Nanobody designs against Cupriavidus necator CyaY

The target was the iron-sulfur cluster assembly protein CyaY from Cupriavidus necator.

Target sequence: MPPLSESEFLALATQELDRIEATVEAAADAADADIEISRTGNVMELEFENGTKIIINSQAPMQELWVAARAGGFHFRRDGERWIDTRNGGELYAALSGYVSEQAGAALTLG

Starting nanobody, numbered sequentially along the chain: QVQLQESGGGLVQPGGSLRLSCAASGFTGSILMESWVRQAPGEGREWVSDILLIADLTFYADSVKGRFTIARDNVKNTLYLLMDSLKSDDTAVYYCARSSFLGPFYPEGFEHWGQGTQVTVSS

Modelled complex:
Amino acid sequence: MPPLSESEFLALATQELDRIEATVEAAADAADADIEISRTGNVMELEFENGTKIIINSQAPMQELWVAARAGGFHFRRDGERWIDTRNGGELYAALSGYVSEQAGAALTLG
Amino acid sequence: QVQLQESGGGLVQPGGSLRLSCAASGFTGSILMESWVRQAPGEGREWVSDILLIADLTFYADSVKGRFTIARDNVKNTLYLLMDSLKSDDTAVYYCARSSFLGPFYPEGFEHWGQGTQVTVSS
Repeated sequence: MPPLSESEFLALATQELDRIEATVEAAADAADADIEISRTGNVMELEFENGTKIIINSQAPMQELWVAARAGGFHFRRDGERWIDTRNGGELYAALSGYVSEQAGAALTLG
Repeated sequence: QVQLQESGGGLVQPGGSLRLSCAASGFTGSILMESWVRQAPGEGREWVSDILLIADLTFYADSVKGRFTIARDNVKNTLYLLMDSLKSDDTAVYYCARSSFLGPFYPEGFEHWGQGTQVTVSS
């Protein structure tokens, strides 16, 4: 994957965090699930009713989005217009659907 | 402002155990990642373990998984690394480090560092 400039990466990462936030809000509303979303800079926190959290942030030096969930720590790198798990090749929204559904205790489809 | 001070290093035989401590002071505004990072002579810094305080999650490098345990005492604001089944390859200076970013898997991503404590595994 050709490296992006830092400013290009940050723009794409910010756009993706915006999309994740919107998608989580929509999926939570559709499932009547209570997920509290907060953002500080490049860090997003999803808090679930059971008190657990998912943390999503961007890492410009590595050009990755990093997700910390009960399921583990996961790294996604941009591949074309998608973000792909660097270890297992899974797509970001398919993976997030799994992580979020586990901690919400309900089936949520993101993306 | 964060201040970090490691202790508990020493000389140990292979198969032995050590408990490292890192006393921390300071405030965090959002997310706090605390980490153990080590540096062997003539080598780069290597991540050992992370703890994400806000999510109560721990992560380990493959080289130490199953042998090392990261833990935290929130009352004492102290981070620990419990090291079991030590091998000669574990010989290094061990640093505790803190970042306001999750998963800073490289040394230049850490904002605050301790002074380090030497661990030497030698027969």

None of these binders was made or tested; all structures and binding effects are predictions.

The first design combined G29S in CDR1 with G103S in CDR3. With these edits, the binder was predicted to hold the target less firmly. Neither it nor the starting nanobody could be placed reliably on CyaY, so contacts offered no explanation. The starting sequence remained the working design.

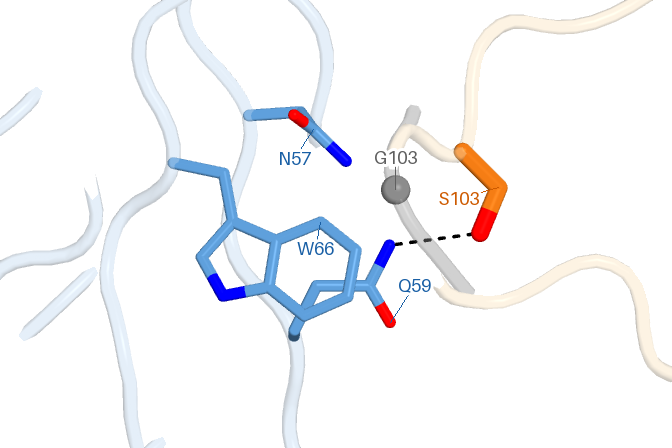
G103S near target N57, Q59 and W66, with the old side chain gray, the new one orange and target residues blue. In every panel, a dashed line is a polar contact in that particular model; only those that persist from model to model count as bonds in the text.

The variant carrying F101N and P104L, both in CDR3, was predicted to associate more readily than the working design. A credible binding mode appeared: binder N101 hydrogen-bonded to target N57, while binder L104 lay against target W66 and made a backbone hydrogen bond to target H75. A polar amide and a flexible hydrophobic side chain plausibly suited these partners, though neither edit was isolated. Both were kept.

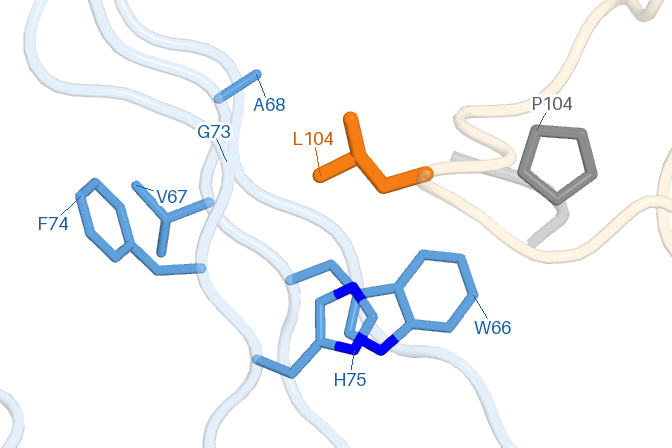
P104L near target W66, G73 and H75, with the old binder superimposed on the new pose.

The F59S edit in CDR2 severely compromised predicted affinity and was dropped. Binder F59 had covered target A68, G72 and G73, and with serine the complex could no longer be modelled confidently. Such small residues probably offer a flat patch that a ring can cover and serine cannot.

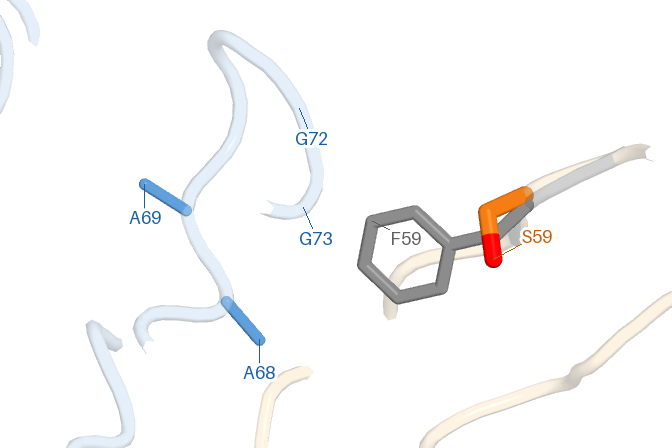
F59S near target A68, G72 and G73, with the variant superimposed on the earlier pose.

M33T in CDR1 gave what was likely a better binder in the model, and it was adopted. Neither side chain made steady contact with CyaY. Elsewhere, binder L32 gained packing against target V43 and I55, and binder A55 met target I55 as binder I54 lost that contact. The smaller residue may have let neighboring loops settle differently.

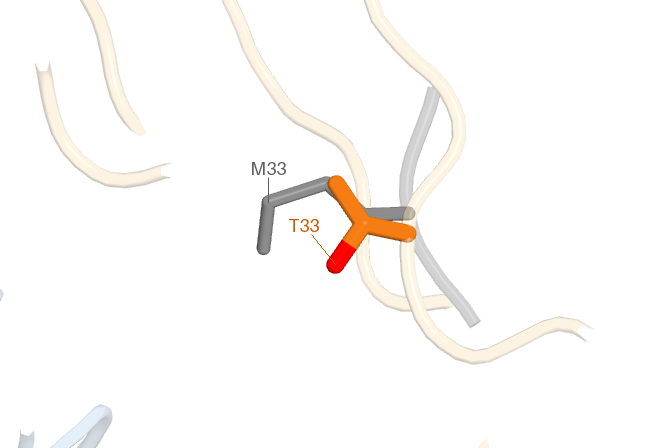
M33T, with no target residue close enough to draw.

After S100R in CDR3, predicted binding improved, and the edit was carried forward. Arginine, like serine before it, only grazed target V43, so the contacts did not explain the gain.

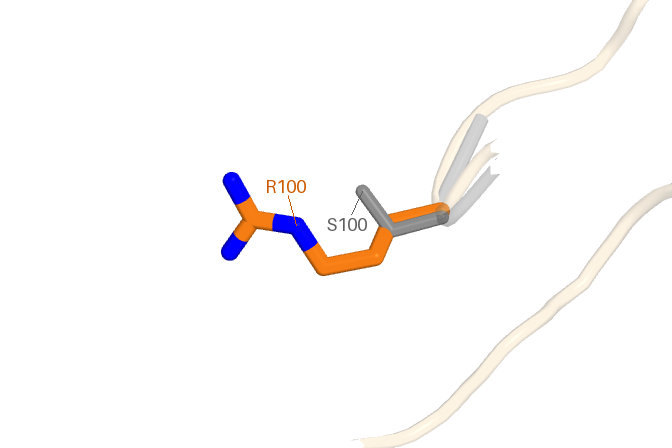
S100R, with no target residue within drawing distance.

With L102M in CDR3, the binder was expected to hold the target far less firmly. Leucine had nestled against target I55, N57, W66, V67 and A68, with backbone hydrogen bonds to N57 and Q59. Methionine lost the V67 and A68 contacts and the N57 bond. Binder L32 also lost its packing, and binder N101 its bond to target N42. The site seemed to need leucine's branched shape, so L102 stayed.

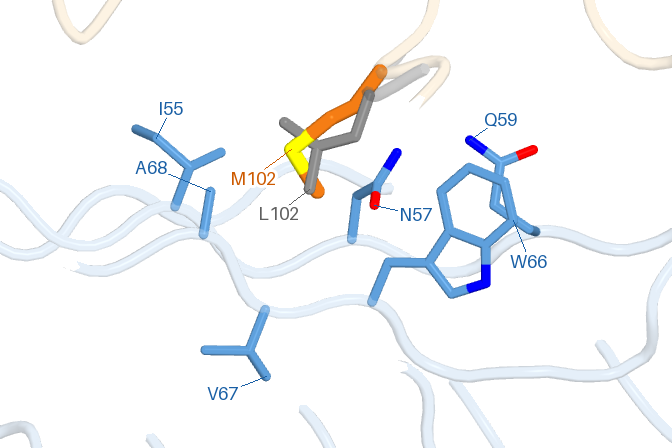
L102M among target I55, N57, Q59, W66, V67 and A68.

The design pairing D56Y in CDR2 with G103W in CDR3 was predicted to associate far less readily and was discarded. Binder D56 had made no steady contact, and G103 had only brushed target W66. The variant had no reliable placement; added bulk may have disturbed either loop.

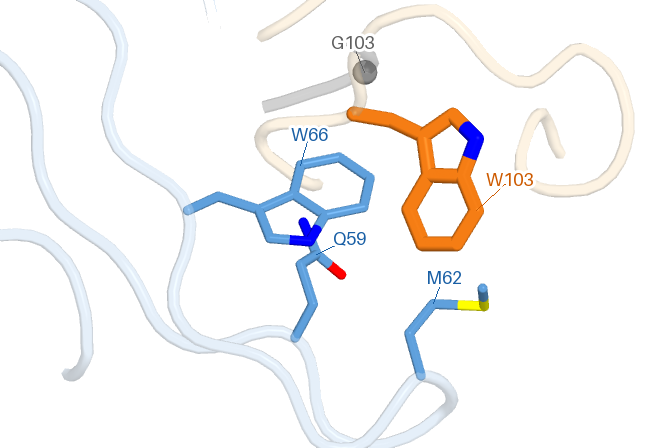
G103W near target Q59, M62 and W66.

The L104Q edit in CDR3 sharply reduced computed affinity. Leucine had rested on target W66 and G73, with a backbone hydrogen bond to H75, whereas glutamine left the binding mode uncertain. A polar amide was probably a poor partner for this nonpolar surface, and L104 was retained.

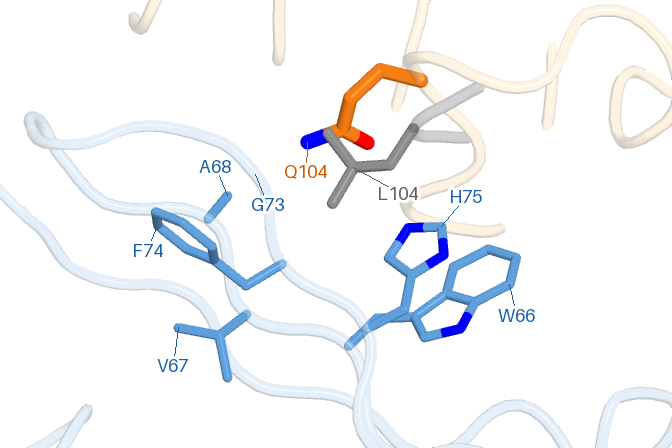
L104Q near target W66, G73 and H75.

L52V and I54S together in CDR2 yielded a likely better binder, according to the prediction, and both entered the working design. Binder position 52 still only skimmed target I55 and A68. Serine at 54 preserved the backbone hydrogen bond to target K53 and added a hydrogen bond to target E45. A hydroxyl suits a carboxylate neighbor, which could explain the gain, although the edits were not separated.

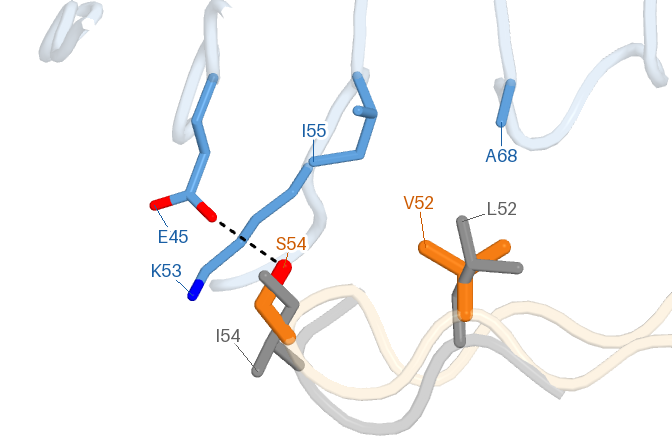
I54S and L52V near target E45, K53, I55 and A68.

After A55G and F59T in CDR2, modelled binding deteriorated greatly, and neither was kept. Binder A55 had touched target I55, and binder F59 had covered target A68, G72 and G73; the variant could not be positioned with confidence. Both edits removed nonpolar surface, and either could have been responsible.

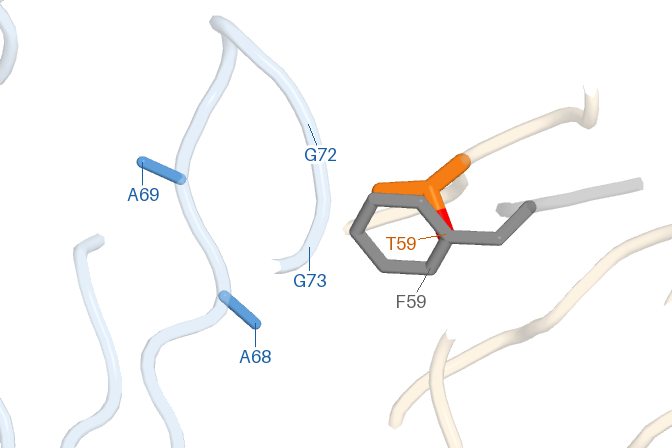
F59T near target A68, A69, G72 and G73.

With L57V in CDR2, the binder was predicted to grip the target much less firmly. Leucine had reached target A68, A69 and R70, while valine scarcely met A69. The shorter side chain apparently could not span the gap, so L57 stayed.

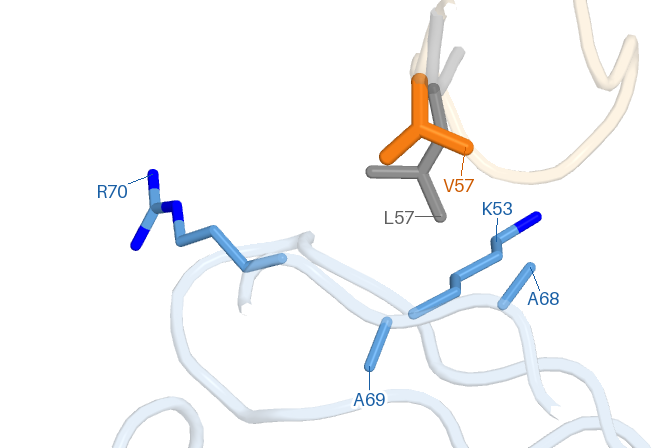
L57V near target K53, A68, A69 and R70.

The CDR3 variant with L104P and F105Y was expected to associate much less readily and was set aside. Binder L104 had contacted target W66, G73 and H75; proline barely reached H75 and lost the backbone hydrogen bond to it, perhaps because proline has no amide hydrogen. Binder residue 105 shifted from target G73 to H75, and binder N101 gained contact with target Q59. The two edits' effects could not be separated.

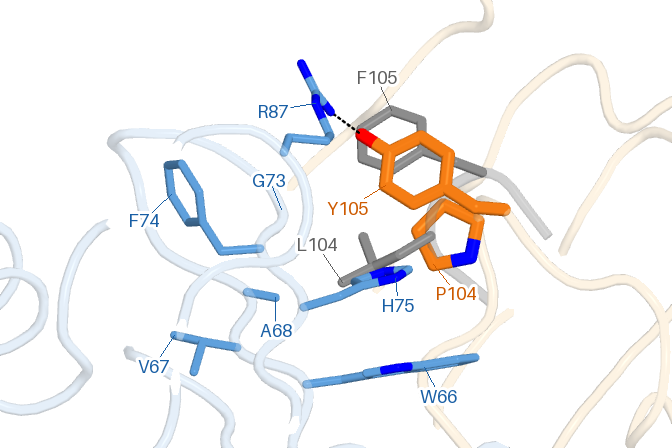
L104P and F105Y near target W66, G73, H75 and R87.

G103P with F105W, both in CDR3, heavily compromised predicted affinity and was not adopted. Proline pressed on target W66, which glycine had only brushed, and tryptophan extended position 105 from target G73 to F74, H75 and R87. Binder Y106 also gained hydrogen bonds to target E64 and H75. However, binder L32 lost target V43, and binder N101 lost its bond to target N42 and its packing on N57. Those losses, or loop strain, may have outweighed the new contacts.

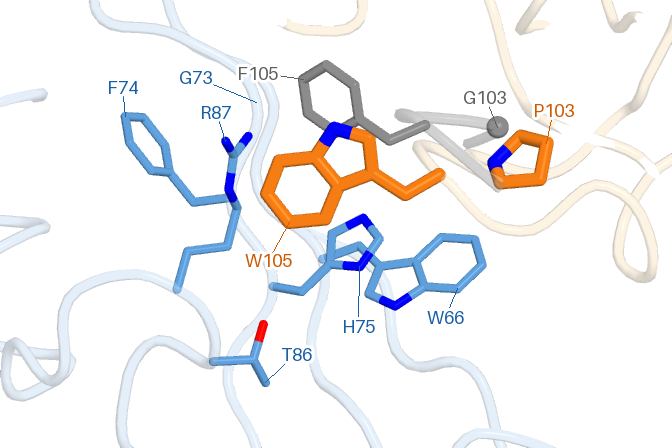
F105W and G103P near target W66, G73, F74, H75 and R87.

A55H with L57V in CDR2 likely made a far poorer binder in the model, and both were rejected. Binder A55 had contacted target I55, and binder L57 target A68, A69 and R70; no dependable pose remained. L57V had already been costly alone, so the histidine's share was unclear.

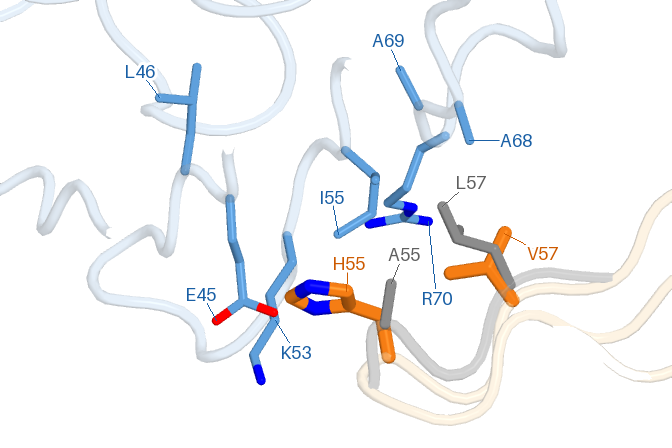
A55H and L57V near target I55, A68, A69 and R70, with the variant superimposed on the earlier pose.

After N101H and F105S in CDR3, computed binding deteriorated steeply, leaving the working design unchanged. Binder N101 had hydrogen-bonded to target N42 and N57, but histidine only grazed them and Q59. Serine at 105 gave up phenylalanine's contact with target G73 for a faint one with H75. Either loss could have mattered.

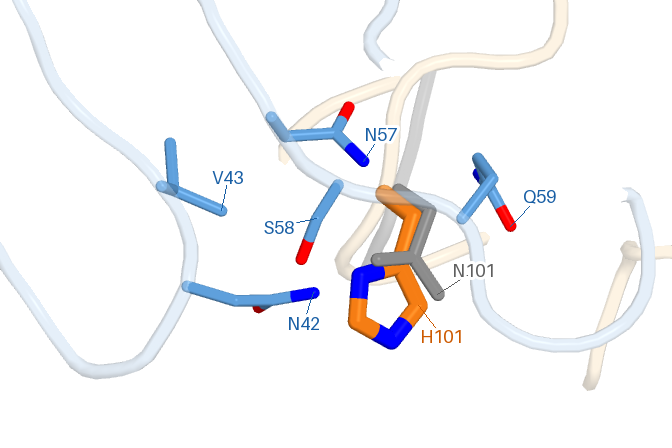
N101H near target N42, N57 and Q59.

With F59I in CDR2, the binder was predicted to hold the target far more loosely, and F59 was retained. Isoleucine kept target A68 and G73 but missed G72. Binder L32, N101 and F105 lost packing on target I55, N57 and G73, respectively. Binder A55 gained contact with target K53, and binder D62 formed a salt bridge with target R87, but these apparently did not make up for the flat ring.

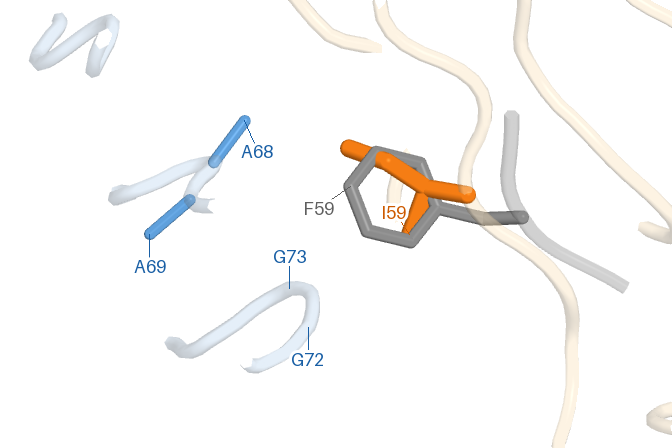
F59I near target A68, A69, G72 and G73.

The best design carried M33T, L52V, I54S, S100R, F101N and P104L. It had a confidently modelled interface and was predicted to bind far better than the starting nanobody.

Final sequence: QVQLQESGGGLVQPGGSLRLSCAASGFTGSILTESWVRQAPGEGREWVSDIVLSADLTFYADSVKGRFTIARDNVKNTLYLLMDSLKSDDTAVYYCARSRNLGLFYPEGFEHWGQGTQVTVSS

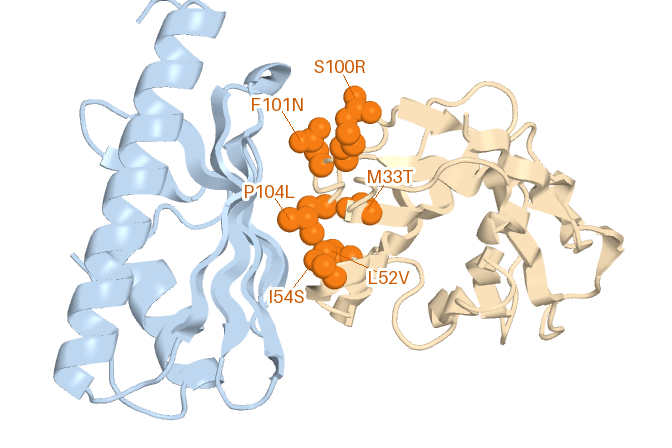
The final complex, with the target pale blue, the binder pale orange and side chains that differ from the start as orange spheres.

The predictions favor a binder that covers CyaY's strands with closely fitted nonpolar side chains. Single edits supported four binder positions most clearly: a leucine at 57 long enough to reach target A68 through R70, a flat ring at 59 over target A68, G72 and G73, a branched leucine at 102 against target I55 and W66 through A68, and a leucine at 104 on target W66, with its backbone bonded to H75. Binder L32, A55, F105 and Y106 completed the packing, the last against target M62 and W66.

On the evidence of paired edits, the predictions also favor compact polar residues facing polar partners: binder S54 at target E45, and binder N101 at target N42 and N57. Binder T33 and R100 helped without substantial contacts of their own. The predictions argue against shortening binder L57, removing the ring of F59, swapping L102 for methionine or making L104 polar. Replacing binder A55, G103 or F105 also fared poorly, though always alongside another edit. New contacts that came at the expense of those made by binder L32 and N101 did not improve predicted binding.